The target was an autophagy-related protein from Euplotes crassus.

Target sequence: MHSYKNQNPSFEKRRKDCAKVLEKFPDKVPVVCEIKEDSDLPSMEKNMFLLPTAMTAAEFNYIIRKRMKLDETKCLYIFVKSKYLLKADSVMAEVYALRKDLDGYLYVTIAEESTTGSQIC

Starting minibinder sequence: QSEYELYKRLKKEIERRLGKKYQIIPEKPPPGISDEELEKEDKKSEKEFEEFIDEEVQKALKKLQ

This is the structural model for those sequences.
Amino acid sequence: MHSYKNQNPSFEKRRKDCAKVLEKFPDKVPVVCEIKEDSDLPSMEKNMFLLPTAMTAAEFNYIIRKRMKLDETKCLYIFVKSKYLLKADSVMAEVYALRKDLDGYLYVTIAEESTTGSQIC
Amino acid sequence: QSEYELYKRLKKEIERRLGKKYQIIPEKPPPGISDEELEKEDKKSEKEFEEFIDEEVQKALKKLQ
Repeated sequence: MHSYKNQNPSFEKRRKDCAKVLEKFPDKVPVVCEIKEDSDLPSMEKNMFLLPTAMTAAEFNYIIRKRMKLDETKCLYIFVKSKYLLKADSVMAEVYALRKDLDGYLYVTIAEESTTGSQIC
Repeated sequence: QSEYELYKRLKKEIERRLGKKYQIIPEKPPPGISDEELEKEDKKSEKEFEEFIDEEVQKALKKLQ
């Protein structure tokens, strides 16, 4: 899977696109969900999400797992800026306010348990 | 004919940037939402997003005319 920024290299176009989306859906949180490079996870055709403001990271994780049709024994980890693991009770709108990219999107990276070595579902 | 081809190119580009990659997640889906309920919400959100895309295509066409 190619990253959203590689497929859309113009910062100004990404910023304008995000602004249009937020103008139409002002009570949603725009998230770009990308799979870690060395992951065996299935790709998602629809990898951009407009989340409700009250959604937690645990609830978002559940949605991602349903979309990937993952077995219940598989655990996913969600990282912001490829560095900060989201806690299950983190509110996505609060994460967005603190960590959104300059183009307006919140970028998250998904990794599976087998690449991190520990199963903690 | 040529206007139709322009419409198709604009729609394809706008769908590439905005359209087919987005999912609108409904307010407070309960944990354990059934697959059937989730599919209903997905279809509703797909329709809502298609309307947004059509609006953007029309705006782009208007600018070119």

Binding was never measured; every structure and outcome described here was computed by structure prediction.

## Variant 1

The first swap, p.Phe49Ile, replaced a ring in the binder's second helix that rested against target Phe25. The variant ranked far worse than its parent, the starting design. It could not be placed reliably on the target, perhaps because isoleucine lacks the broad face needed to cover an aromatic neighbour.

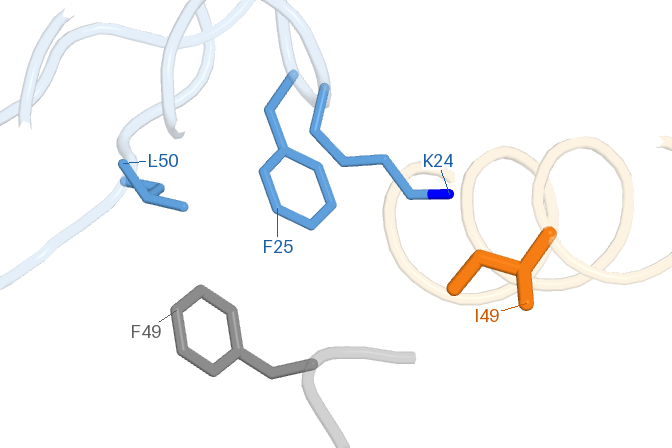
The swap p.Phe49Ile, overlaid on the parent's pose near target Lys24, Phe25 and Leu50, with the old side chain gray, the new one orange and target residues blue. Throughout, dashed lines are the polar contacts of just the one model drawn; the discussion ignores those that don't recur across predictions.

## Variant 2

Next came p.Tyr22Met with p.Phe52Gln. Tyr22, on the binder's strand, lay among target Val21, Met48 and Leu50 and hydrogen-bonded to Tyr105, while helical Phe52 covered target Lys20, Val21, Lys24 and Phe25. The pair ranked far worse. No dependable binding mode emerged, and losing either ring could have been responsible.

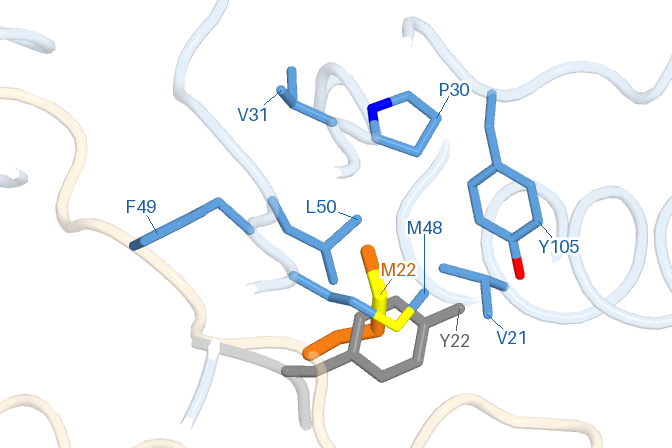
The swap p.Tyr22Met among target Val21, Met48, Leu50 and Tyr105.

## Variant 3

The swap p.Ile33Met altered a loop residue that grazed target Tyr62 and Lys66, and p.Glu46Asp shortened a helical residue salt-bridged to target Lys46. This variant ranked better and became the parent. Met33 remained peripheral and Asp46 kept the bridge, so the contacts did not explain the gain.

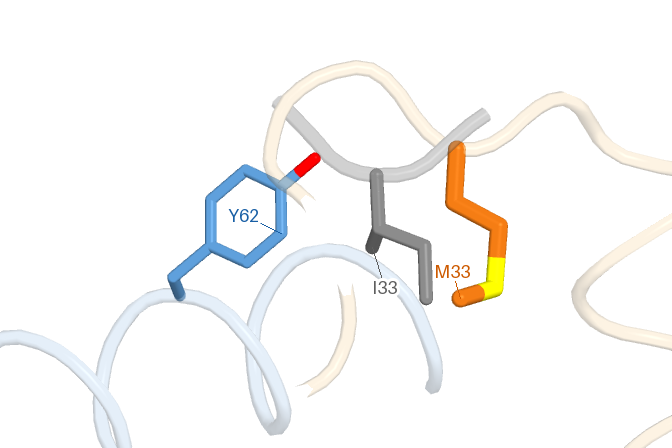
The swap p.Ile33Met beside target Tyr62.

## Variant 4

Here p.Arg17Ser removed the first helix's salt bridge to target Asp17, and p.Pro26Val changed a loop residue at the edge of target Lys28 and Pro52. The result ranked worse. Ser17 hydrogen-bonded to target Lys13 and Asp17, and the Val26 backbone to target Lys28. These bonds may not have repaid the loss of a charge pair or of proline's rigidity.

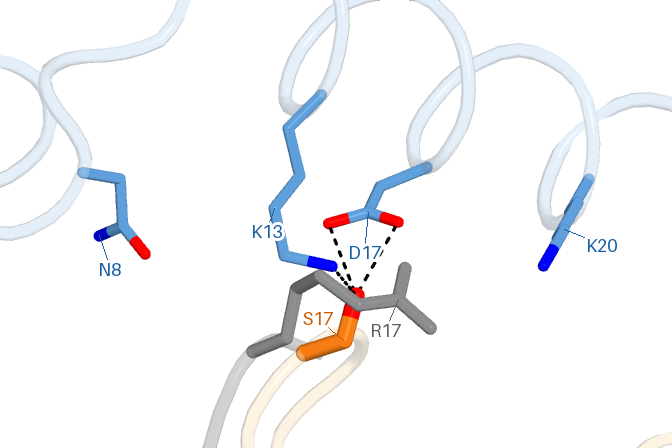
The swap p.Arg17Ser near target Lys13, Asp17 and Lys20.

## Variant 5

A lone swap, p.Lys21Glu, reversed the charge just before the binder's strand, where Lys21 hydrogen-bonded to target Gln7 and paired its backbone with target Asn47 and Met48. It ranked far worse. Glu21 leaned against target Lys46 and made none of those bonds, suggesting that the strand's entrance had come loose.

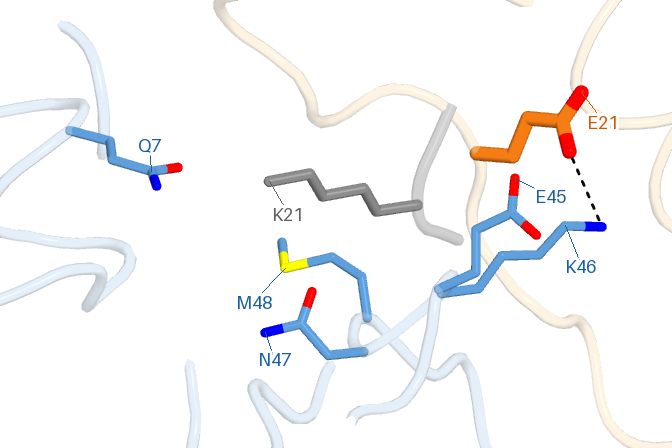
The swap p.Lys21Glu near target Gln7, Lys46, Asn47 and Met48.

## Variant 6

The same p.Lys21Glu was combined with p.Pro26Asp, at the proline bordering target Lys28 and Pro52. The variant ranked worse, though less severely than with p.Lys21Glu alone. Glu21 now formed a salt bridge with target Lys46, and Asp26 with target Lys28. These charge pairs plausibly offset part of the missing backbone pairing.

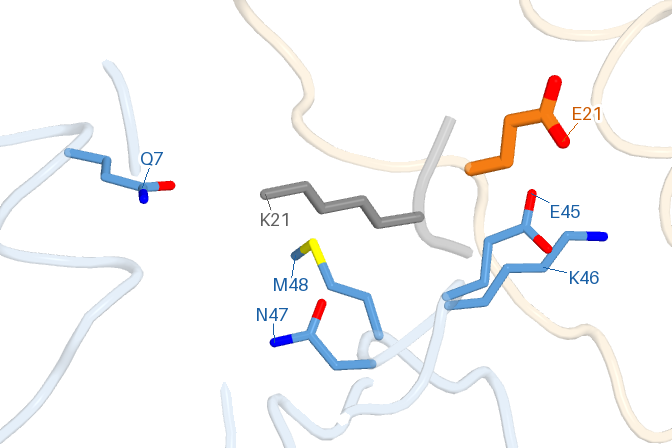
The swap p.Lys21Glu beside target Lys46, Asn47 and Met48.

## Variant 7

The swap p.Lys20Asp changed a loop residue that brushed target Lys46, while p.Phe52Trp enlarged the ring over target Lys20, Val21, Lys24 and Phe25. Together they ranked worse. Both new residues kept their predecessors' neighbours, leaving the cause unclear; the larger ring reached no additional partner.

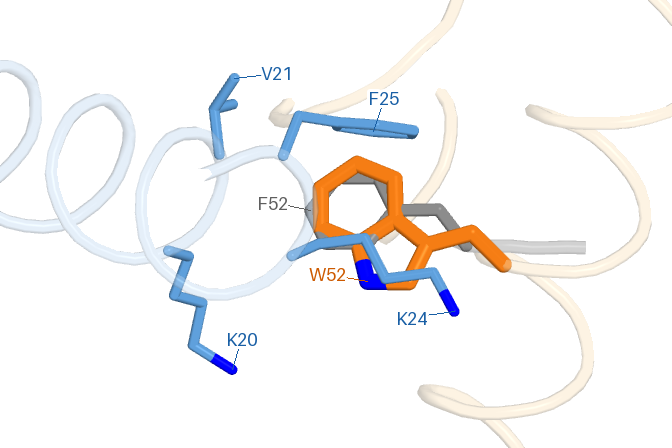
The swap p.Phe52Trp against target Lys20, Val21, Lys24 and Phe25.

## Variant 8

In the strand, p.Gln23Val replaced a glutamine that lay against target Lys46, Phe49 and Arg67 and hydrogen-bonded to Arg67 and the Lys46 backbone. The swap ranked better and was carried forward. Val23 gave up those side-chain bonds but kept the same neighbours and the backbone pairing with target Met48 and Leu50. Valine's preference for strands and its nonpolar surface probably suited the site.

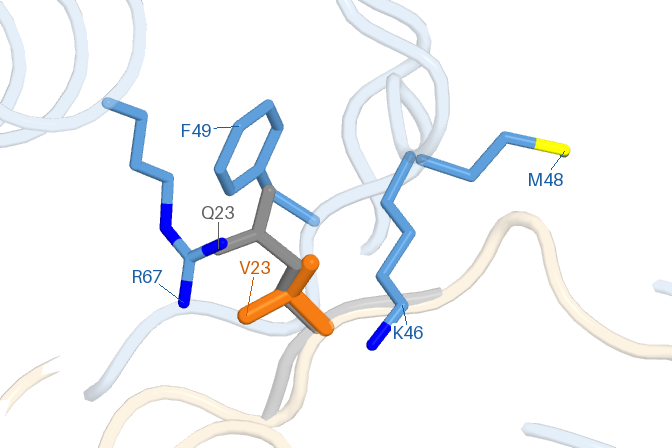
The swap p.Gln23Val among target Lys46, Met48, Phe49 and Arg67.

## Variant 9

The swaps p.Arg17Tyr and p.Asp46Asn neutralized the binder's salt-bridge partners for target Asp17 and Lys46, respectively. This combination ranked worse. Tyr17 settled against target Lys13, Asn46 hydrogen-bonded to target Lys46, and binder Phe49 slipped off target Phe25. Weaker electrostatic attraction was a likely cause, although neither swap was isolated.

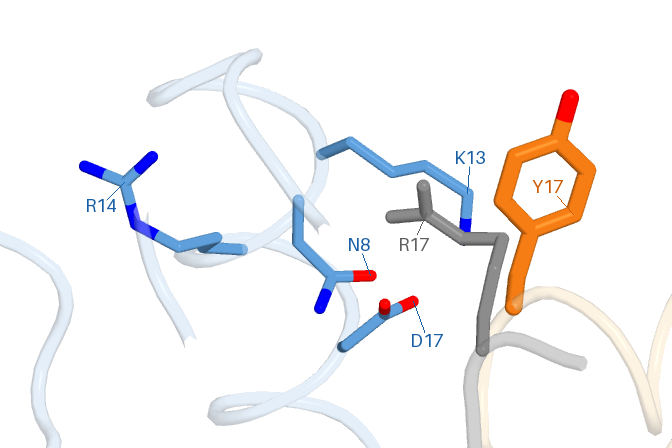
The swap p.Arg17Tyr near target Lys13 and Asp17.

## Variant 10

With p.Ile25Phe, a ring replaced the strand residue nestled among target Phe49, Leu51, Pro52, Met55 and Ile63; p.Asp35Glu lengthened a helical residue with no consistent partner. The variant ranked far worse. Phe25 of the binder occupied the same pocket and Glu35 skimmed target Lys69, but binder Lys21 lost its backbone bond to target Asn47. The bulkier ring may have strained the strand's fit.

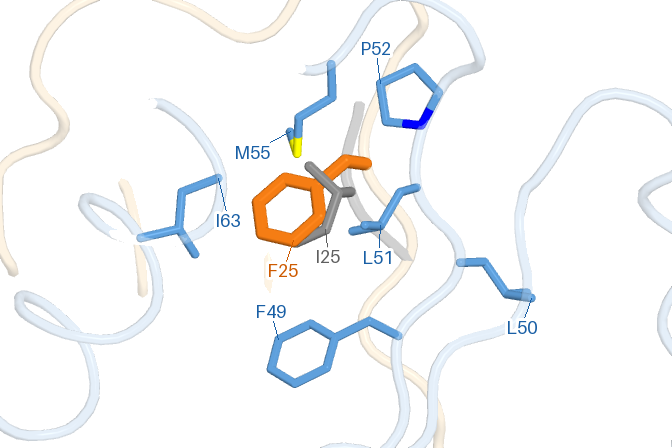
The swap p.Ile25Phe among target Phe49, Leu51, Pro52, Met55 and Ile63.

## Variant 11

The swap p.Leu18Glu put an acid where the first helix met target Asp17, and p.Ile24Val trimmed a strand residue touching target Phe25. The pair ranked far worse. The prediction settled on no trustworthy arrangement, possibly through repulsion from Asp17, reduced nonpolar contact, or both.

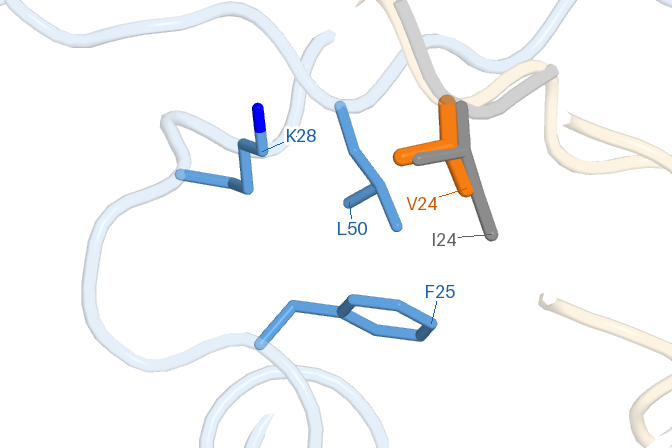
The swap p.Ile24Val near target Phe25, Lys28 and Leu50.

## Variant 12

Leu18, beside target Asp17, was changed by p.Leu18Phe, while p.Lys28Pro altered a loop residue with no lasting target contact. The variant ranked better and took over as the parent. Phe18 extended to target Val21, and although Pro28 stayed off the target, binder Pro29 met target Met55 and the backbone of binder Lys20 bonded to target Lys46. Added nonpolar contact, a stiffer loop, or both could have helped.

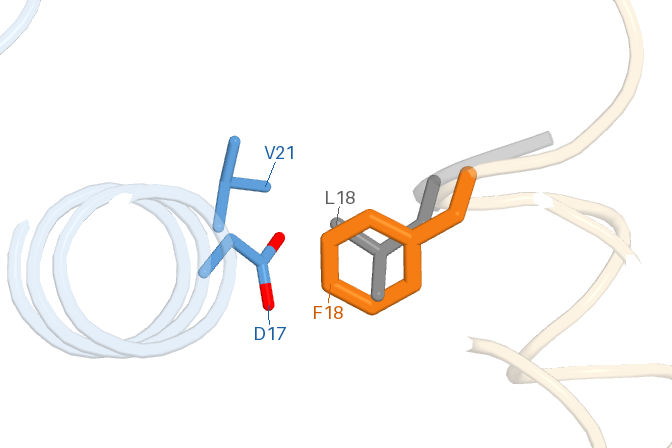
The swap p.Leu18Phe beside target Asp17 and Val21.

## Variant 13

The swap p.Ile24Val returned, with Ile24 now touching target Phe25 and Leu50, alongside p.Lys59His at a helical position just within reach of target Glu23. They ranked worse. Val24 held Phe25 but not Leu50, and His59 only brushed target Lys20. The shorter strand residue may have left a gap.

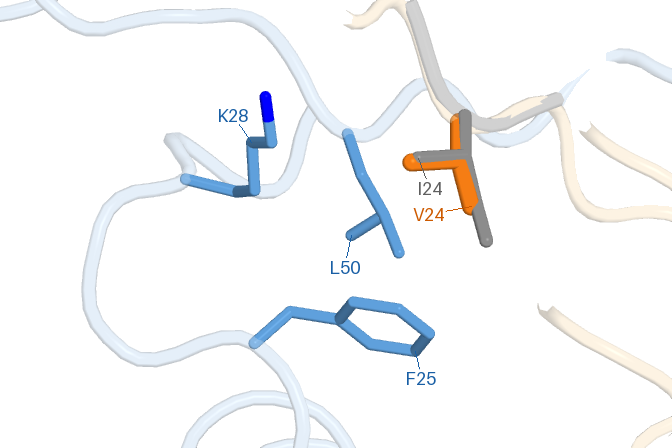
The swap p.Ile24Val beside target Phe25 and Leu50.

## Variant 14

This time p.Ile24Val, at the contact with target Phe25 and Leu50, accompanied p.Lys20Glu, at the residue whose backbone bonded to target Lys46. The outcome ranked far worse. Val24 again missed Leu50, and Glu20 lost the backbone bond, lingering near target Glu45 and Lys46. Repulsion from Glu45 could have compounded the reduced packing.

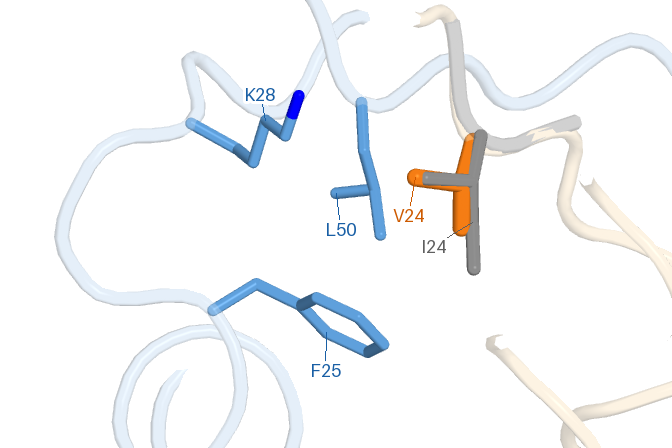
The swap p.Ile24Val near target Phe25, Lys28 and Leu50.

## Variant 15

The swap p.Val23Lys introduced a positive charge amid target Lys46, Phe49 and Arg67, and p.Asp42Phe removed a helical acid that touched target Lys46 and salt-bridged to Arg67. This variant ranked far worse. The binder shifted, with Lys23 close to both basic target residues and Phe42 making only glancing contact. Both swaps probably made the binder less complementary to this positive patch.

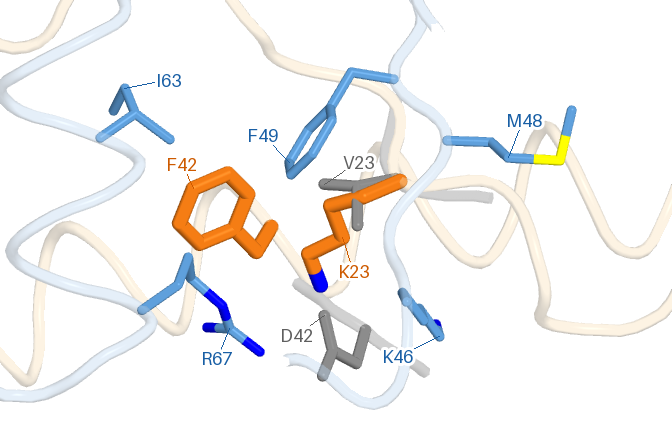
The swaps p.Val23Lys and p.Asp42Phe near target Lys46, Phe49, Ile63 and Arg67.

## Variant 16

On its own, p.Tyr22Phe removed the hydroxyl that bonded to target Tyr105, retaining the ring among target Val21, Met48 and Leu50. It ranked far worse. Phe22 kept those neighbours and touched Tyr105 but could not hydrogen-bond to it, implying that the hydroxyl helped anchor the ring.

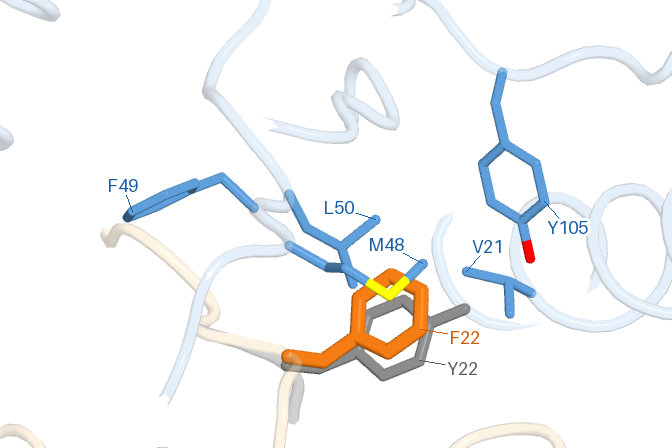
The swap p.Tyr22Phe among target Val21, Met48, Leu50 and Tyr105.

## Variant 17

The swap p.Ile25Leu reshaped the residue enclosed by target Phe49, Leu51, Pro52 and Ile63, while p.Asp42Leu removed the salt bridge to target Arg67. Together they ranked far worse. Leu25 traded Pro52 for target Met55 and Phe60, and Leu42 scarcely reached Arg67. Either the altered branching or the missing charge might have accounted for the decline.

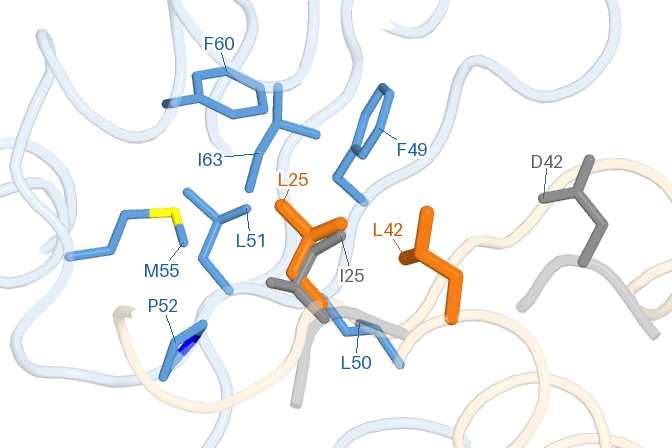
The swaps p.Ile25Leu and p.Asp42Leu, with target Phe49, Leu51, Pro52, Met55, Phe60 and Ile63.

## Variant 18

The swap p.Lys21Glu, at the backbone pairing with target Asn47 and Met48, was joined by p.Ile24Arg, at the contact with target Phe25 and Leu50. The variant ranked far worse. The binder moved, and Glu21 again failed to pair. Arg24 kept its nonpolar neighbours but approached target Lys28, probably adding repulsion.

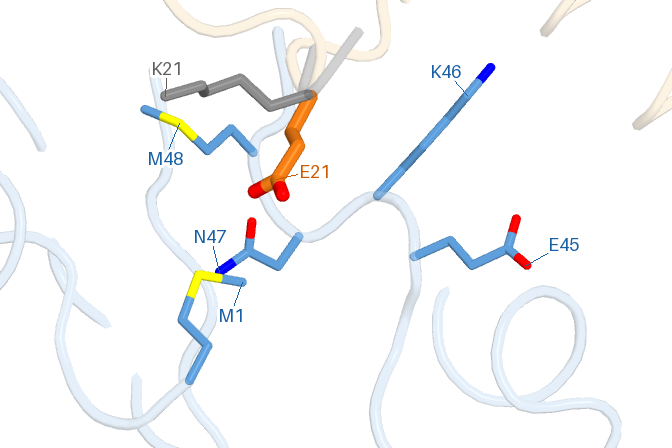
The swap p.Lys21Glu near target Glu45, Lys46, Asn47 and Met48.

## Final design and target preferences

Variant 12 was the best overall, carrying p.Leu18Phe, p.Gln23Val, p.Lys28Pro, p.Ile33Met and p.Glu46Asp. It ranked far better than the starting design, and its interface was predicted with confidence.

Final sequence: QSEYELYKRLKKEIERRFGKKYVIIPEPPPPGMSDEELEKEDKKSDKEFEEFIDEEVQKALKKLQ

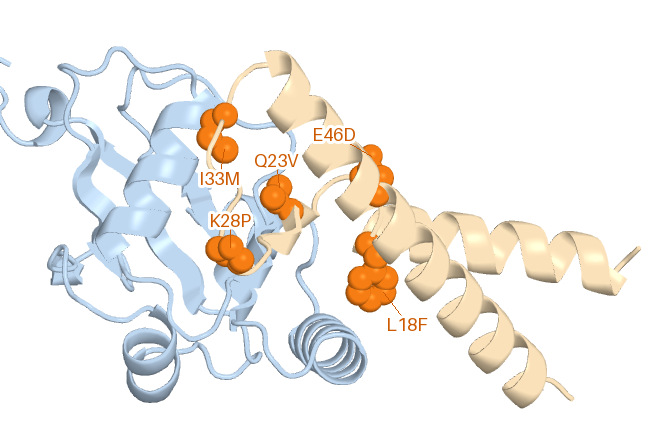
The final complex, with the target pale blue, the binder pale orange and side chains differing from the start shown as orange spheres.

The predictions favored a binder strand paired with the target backbone from Asn47 to Leu50. Single swaps supported lysine over glutamate at binder position 21, tyrosine over phenylalanine at 22, and valine over glutamine at 23. Isoleucine appeared preferable at 24 and 25, although both were changed only in combinations.

Around the strand, the predictions favored aromatic cover for target Val21 and Phe25, supplied by binder Phe18, Phe49 and Phe52, with only Phe49 tested alone. They also favored complementary charges: binder Arg17 facing target Asp17, and binder Asp42 and Asp46 facing target Arg67 and Lys46. The changes to avoid, on this computed evidence, were acids at binder positions 18, 20 and 21, positive charges at 23 and 24, resizing or reshaping the strand's isoleucines, and losing the Tyr22 hydroxyl or the Phe49 ring.